Designing a minibinder for phenolic acid decarboxylase

The surface that the binder covers on this gammaproteobacterial phenolic acid decarboxylase is a stretch of β-strands rich in aromatic and aliphatic side chains, bordered by loops and short helices. The binder, 64 residues long, has an N-terminal loop followed by three helices. Every structure and outcome here is computed, and none rests on a binding measurement.

Target sequence: MRFERNDLSGFLGKSFIYNYDQGWRYELHVKNATTIDYRVHSGIVGGRWVKDQTVHISRVGAAIYRVSWAEPTGTSVALTLNLEDYVVHGAIYFPRWIVDEPEKIACYQNDHLPLMEAYRDAGPIYPTHVIDSFATLIYMR

Starting binder: DDDDDRFDRNGSLFIAIQFLMYLAEQGNTDPVDRLIAAFRASPDPDRRELAEELAERVREIRRR

Computed backbone of the complex, before any changes:
């Protein structure tokens, strides 16, 4: 191997801002080896942080890291960040109910996590909706 | 501090909202319109404000 898979020192503690091709701008802060914070920089939710998301982080190249997690809705997210070429790729799978019954999303405010997980478990899950899109890494510190 | 920590620990809200706006950009505004109605009915003023922000973005999409 040309790099140590267990050496995440090039990624941990850093913040990244990236612009998806659709115009969506996100910020990702890698708090530690299992935890991220993220926020949408522009648009509707105006700077609100999603904190303390438990994630899996893998180094898959010398400057290439993958971050993946499942959210309480059942949405799955996988990001690949190429820090050398300034490329991000996002694959996001949404369960069916998010589109079919979107009003249920309004219930998951800070104090309603169990209700959201009940909606996740009730489904329907399939067919999923998928976002598969590239973004450009515009800031790294 | 609460202002610096304007956050939703249930994270799923914001990614889901962005996806519903993506559907609206593709011509299907029904899912986000239903979410807007739910946010307008919320006792939380932050959710009602979000509803009006979403509604304005949907109007912009429709004008295209």

Each variant is compared with the parent sequence, meaning the best design up to that point. Mutations are always in the binder.

What is D8E/A16L likely to do to binding? Prediction: likely enhance it. In the binder's first helix, Ala16 only grazes the target's Phe94, Ile98 and Ile105, whereas leucine packs against them, plausibly filling a hydrophobic gap. In the loop, Asp8 pairs its backbone with the target's Trp49; Glu8 pairs with Lys51 and rests against Val50 and Tyr108. Either mutation could account for the gain, and both enter the parent sequence.

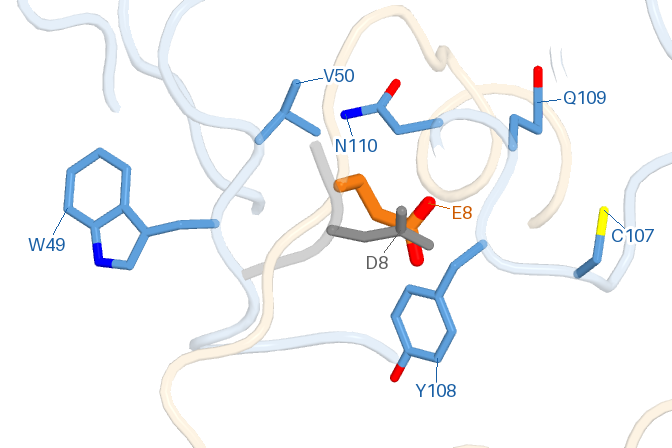
D8E, with the old side chain in gray, the new one in orange and target residues, including Trp49, Val50 and Tyr108, in blue. The close-ups each come from a single predicted structure, whose polar contacts are dashed; the text follows the consensus of the predictions, so the two can differ.

Would F19L hurt the binder's grip on the target? Prediction: no, it would improve it. Phe19, in the first helix, touches the target's Val99, His129 and Ile131. Leucine keeps the latter two and trades Val99 for Phe94, while the binder's Ile15 and Gln18 gain packing nearby. The smaller side chain may let the helix settle more snugly. F19L is carried forward.

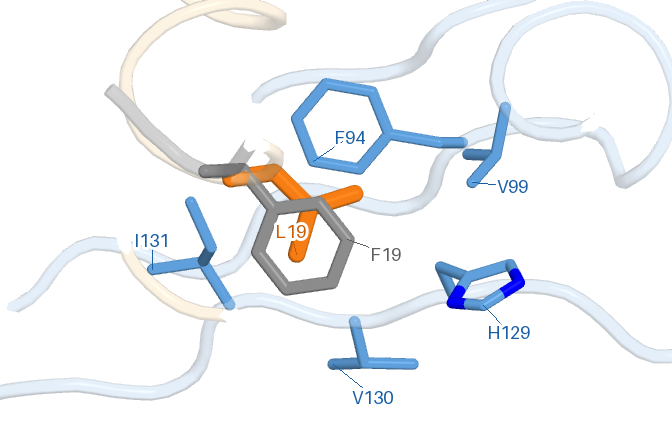
F19L beside the target's Phe94, Val99, His129 and Ile131.

Does I15L weaken or strengthen the association with the target? Prediction: it strengthens it. Both side chains reach from the first helix to the target's Ile92 and Phe94, but leucine meets Tyr26 here in place of Tyr38. The binder's Asn10 and Gly11 also gain hydrogen bonds to the target's Gln109 and Glu71. Leucine branches farther from the backbone, which probably suits both the helix and this pocket. I15L joins the parent sequence.

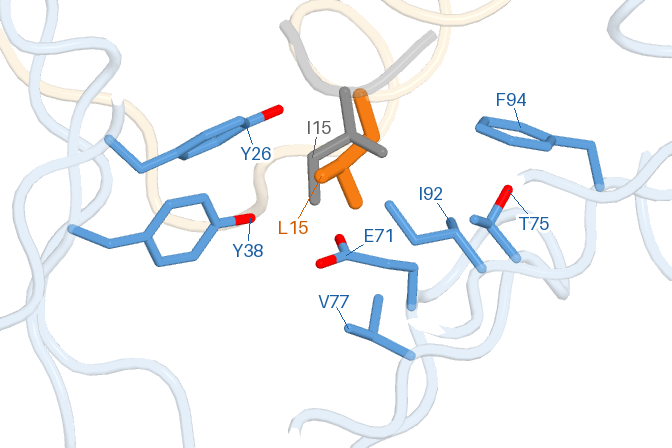
I15L among the target's Tyr26, Tyr38, Ile92 and Phe94.

After D46Y, does binding to the target go down? Prediction: no, it stays about level. Asp46, in the third helix, forms a salt bridge with the target's Arg48. Tyrosine packs against that arginine and hydrogen-bonds to its backbone, while the binder's Glu8 and Asp44 pick up salt bridges to it. These replacements may offset the loss. The parent sequence is unchanged.

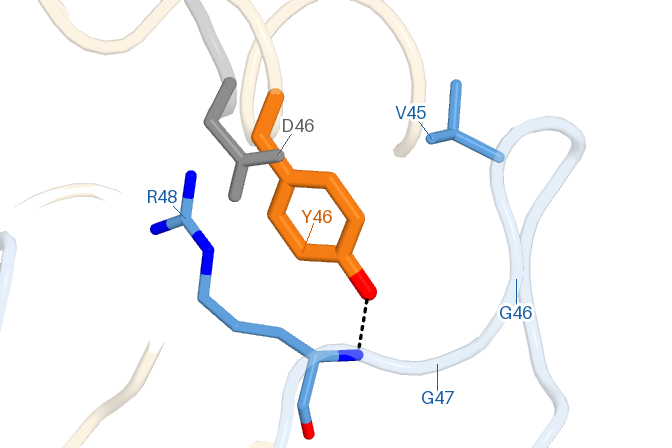
D46Y next to the target's Arg48.

Would E8M/Q18W bind the target less well than the parent sequence? Prediction: yes, far less well. Met8 retains the glutamate's backbone pairing and its contact with the target's Tyr108. In the first helix, Gln18 fits among the target's Tyr20, Trp24, Tyr26 and Ile131 and hydrogen-bonds to Tyr26. Tryptophan loses Tyr26 and reaches toward Ile92 and Ser133. A bulky ring displacing a polar anchor is the likelier cause, though neither mutation is tested alone. Both are dropped.

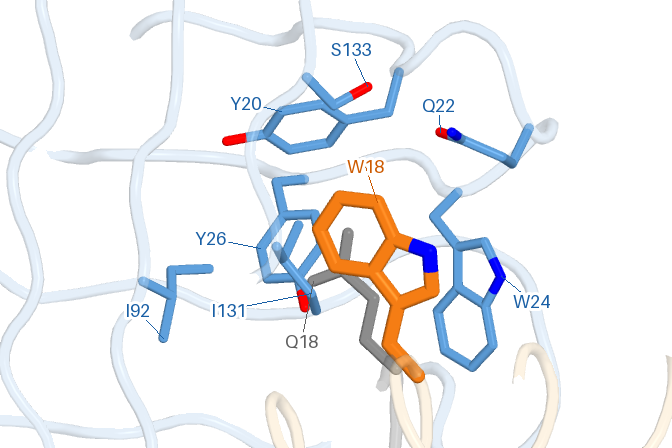
Q18W with the target's Tyr20, Trp24, Tyr26 and Ile131.

Is E8V deleterious to binding? Prediction: yes, strongly. Glu8 makes backbone hydrogen bonds with the target's Trp49 and Lys51 and leans on Tyr108. Valine merely packs against Trp49 and Val50, and the binder's neighboring Phe7 loses its hold on Trp49, Lys51 and Asn110. Branching close to the backbone seems to shift the loop out of register. Glu8 stays.

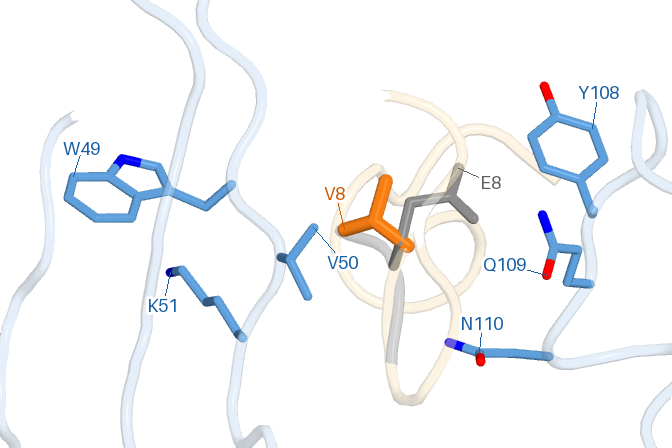
E8V near the target's Trp49, Val50, Lys51 and Tyr108.

What is R6L/Y22L likely to do to binding? Prediction: likely diminish it greatly. The loop's Arg6 lies against the target's Tyr108, while leucine finds no lasting partner, and the binder's Asn10 loses its hydrogen bond to Gln109. In the first helix, Leu22 touches the target's Gln22 and Ile131 as the tyrosine does, though with less surface to offer. A loosened loop or the missing ring could be responsible. Neither mutation is kept.

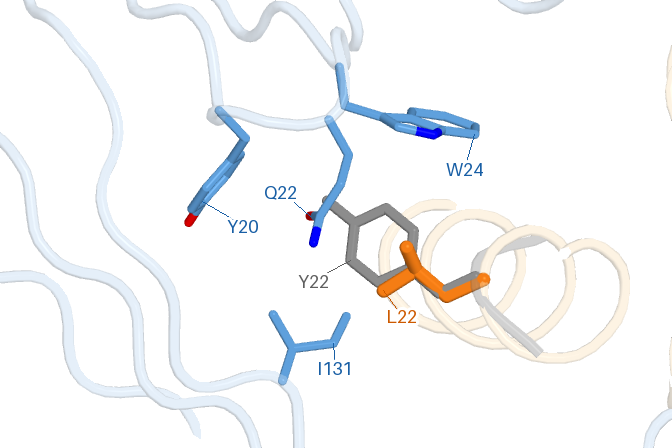
Y22L beside the target's Gln22, Trp24 and Ile131.

Would R6Y/F14E hurt the binder's grip? Prediction: yes, it would weaken binding severely. Tyr6 also gives up the arginine's contact with the target's Tyr108, and the binder's Phe7 loses its backbone bonds to Tyr108 and Asn110. In the first helix, Phe14 packs against the target's Arg48 and Val50, whereas glutamate sits against Val40 and Val45. Placing a charge among valines is probably costly, but the two effects cannot be separated. The parent sequence stands.

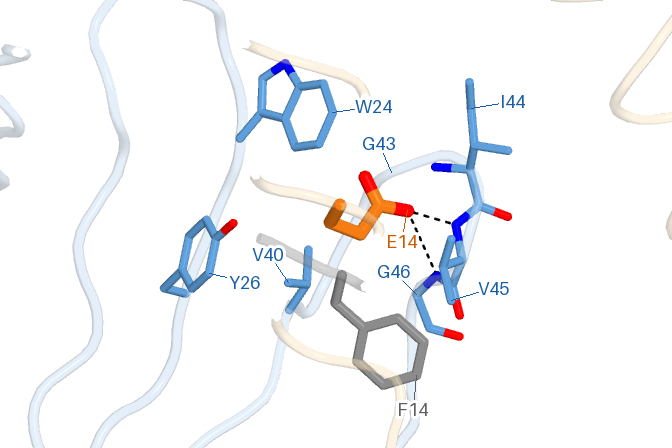
F14E near the target's Val40, Ile44 and Val45.

Does L16R/R47Q weaken or strengthen the association? Prediction: it weakens it greatly. Leu16 occupies a hydrophobic patch formed by the target's Phe94, Ile98, Val99, Pro102 and Ile105. Arginine retains only Ile105 from that patch and hydrogen-bonds to Gln109 and nearby backbone. In the third helix, Arg47 bonds to the backbone of the target's Ala106 and Cys107, while glutamine simply touches Tyr108. The new polar contacts apparently cannot repay these combined losses, and the variant is set aside.

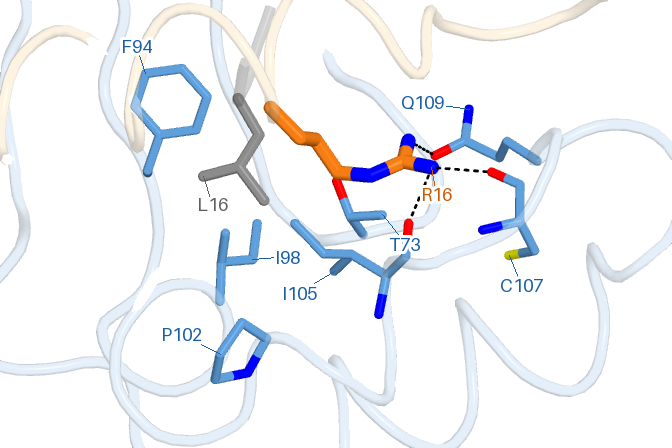
L16R with the target's Phe94, Ile98, Ile105, Cys107 and Gln109.

After N10D/L15F, does binding go down? Prediction: yes, it does. The loop's Asn10 touches the target's Pro72 and hydrogen-bonds to Gln109; aspartate loses Pro72 and bonds to the Gln109 backbone. Phe15 keeps the leucine's partners and adds the target's Tyr38, Trp69 and Val77. However, the binder's Phe7 and Arg9 lose backbone bonds to Asn110. The larger ring or the new charge may displace the loop, so a fuller pocket need not mean a better interface. Neither mutation is retained.

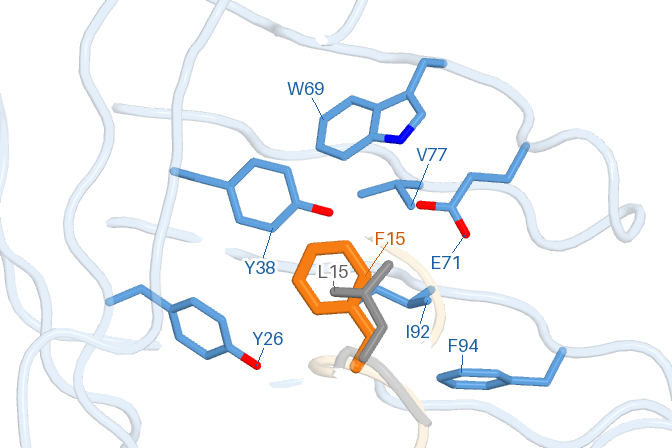
L15F among the target's Tyr26, Tyr38, Trp69, Val77, Ile92 and Phe94.

Would P31S bind less well than the parent sequence? Prediction: no, about as well. Pro31, in the second helix, only brushes the target's Val99 and Pro102. Serine adds a hydrogen bond to the Val99 backbone, while the binder's Leu20 loses contact with Pro102. An exposed hydrogen bond competes with water, so it may add little. The parent sequence keeps proline.

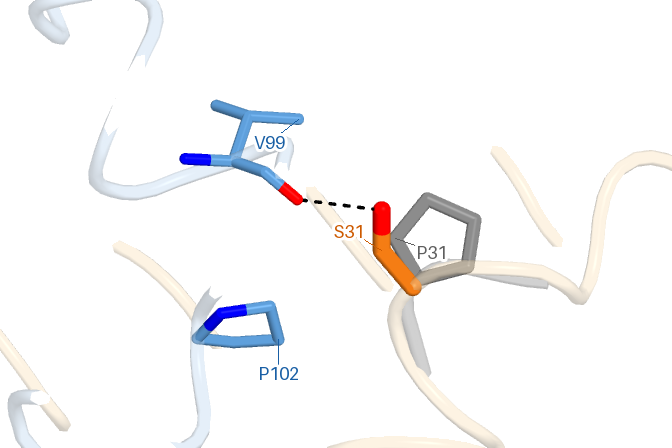
P31S near the target's Val99 and Pro102.

Is F7H/E53F deleterious to binding? Prediction: yes, highly so. The loop's Phe7 packs against the target's Trp49 and Lys51 and makes backbone bonds to Tyr108 and Asn110. Histidine keeps only Lys51. In the third helix, Glu53 exchanges a salt bridge with the target's Arg48 for phenylalanine packing on Ile44. Loss of the loop's anchor is a plausible cause, although the missing salt bridge may contribute. Both mutations are discarded.

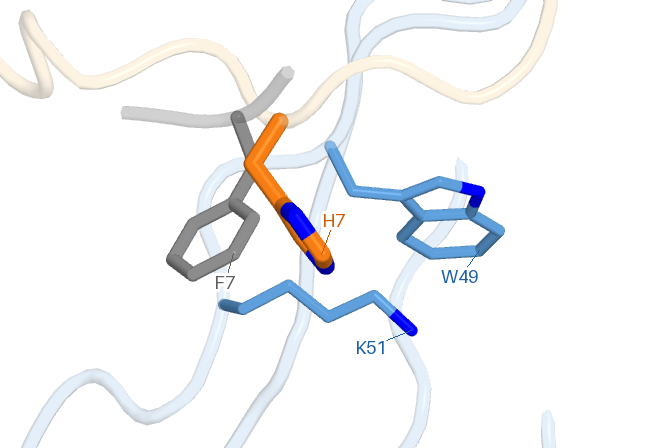
F7H beside the target's Trp49 and Lys51.

What is R34A likely to do to binding? Prediction: likely little or nothing. Arg34, in the second helix, lies against the target's Pro102 and forms a salt bridge with Glu103. Alanine scarcely reaches either, which suggests that these peripheral contacts contribute little. With no advantage to the mutation, Arg34 remains.

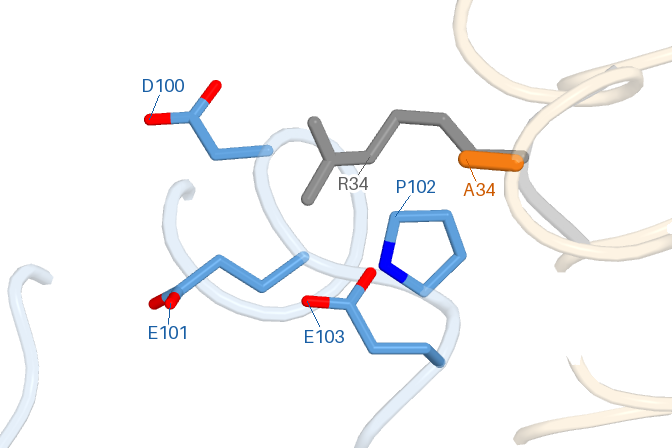
R34A next to the target's Pro102 and Glu103.

Would I17V/R63A hurt the binder's grip? Prediction: no, it would improve it. In the first helix, Ile17 touches the target's Trp24 and Val45, and the shorter valine keeps just Val45. Position 63, at the end of the third helix, has no stable target contact as either arginine or alanine. The contacts do not explain the gain, and neither mutation can take sole credit. Both enter the parent sequence.

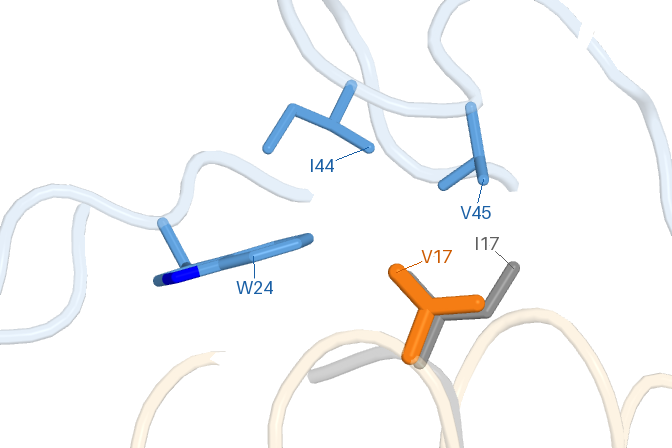
I17V with the target's Trp24, Ile44 and Val45.

Does F14H weaken or strengthen the association? Prediction: it weakens it greatly. Phe14 packs against the target's Val45, Arg48 and Val50. Histidine keeps both valines, adds Val40 and hydrogen-bonds to the Arg48 backbone, while the binder's Leu15 loses Tyr38. As with glutamate earlier, the likely problem is a polar group in a largely nonpolar site, and this time the mutation stands alone. Phe14 stays.

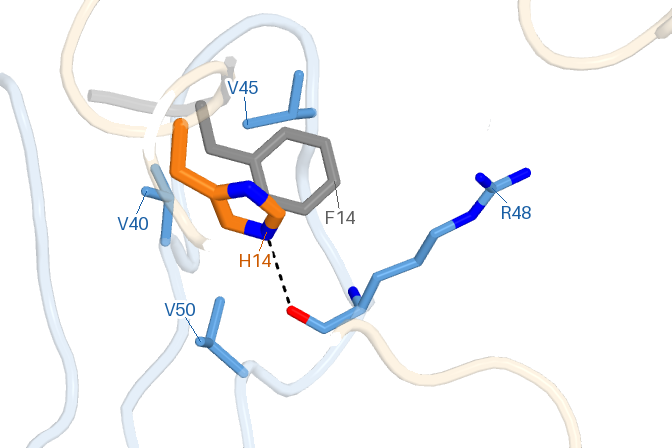
F14H among the target's Val40, Val45, Arg48 and Val50.

After L16H, does binding go down? Prediction: yes, sharply. Histidine preserves the leucine's contacts with the target's Phe94, Ile98 and Ile105, loses Pro102, and hydrogen-bonds to Thr73 and Thr75. Meanwhile the binder's Glu8 and Arg9 lose hydrogen bonds to the target's Gln109 and Gln53. In line with the arginine variant, this patch seems to prefer nonpolar packing to new hydrogen bonds. Leu16 is retained.

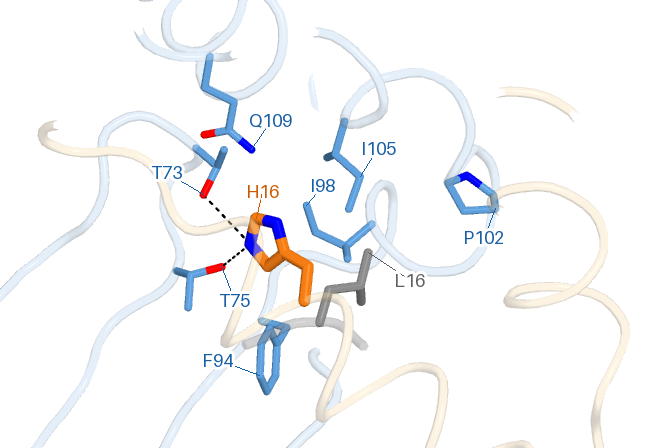
L16H with the target's Thr73, Thr75, Phe94, Ile98 and Ile105.

The best design overall carries D8E/I15L/A16L/I17V/F19L/R63A. It is predicted to bind far better than the starting binder, and its interface is modelled with confidence.

Final binder: DDDDDRFERNGSLFLLVQLLMYLAEQGNTDPVDRLIAAFRASPDPDRRELAEELAERVREIRAR

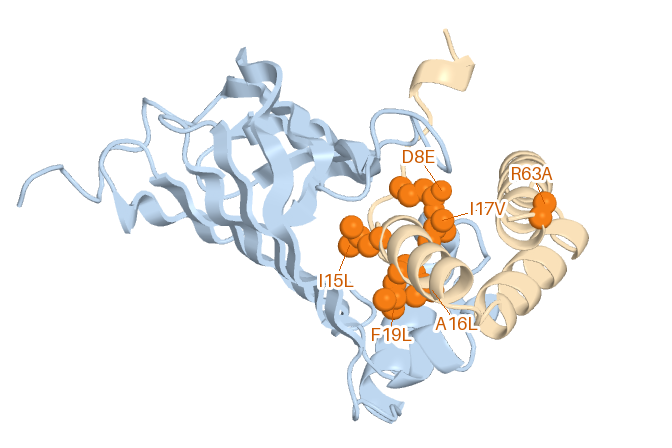
The final complex, with the target in pale blue, the binder in pale orange and side chains that differ from the start as orange spheres.

For this target, the predictions favor a hydrophobic first helix with closely fitted side chains. Leucines at binder positions 15, 16 and 19 surround the target's Phe94, and binder Phe14 covers the target's Val45, Arg48 and Val50. Binder Gln18 supplies a hydrogen bond to the target's Tyr26, with binder Tyr22 packing nearby and a small valine sufficing at position 17.

The predictions also favor an N-terminal loop held between the target's Trp49 to Lys51 and Tyr108 to Asn110 segments. Glu8 suits this role, and the binder's Arg6, Phe7 and Asn10 are worth keeping, though they are changed only alongside other mutations. Binder positions 31, 34 and 46 appear tolerant. The changes to avoid are polar or charged side chains at 14 and 16, valine at 8 and, less certainly, large rings at 15 and 18.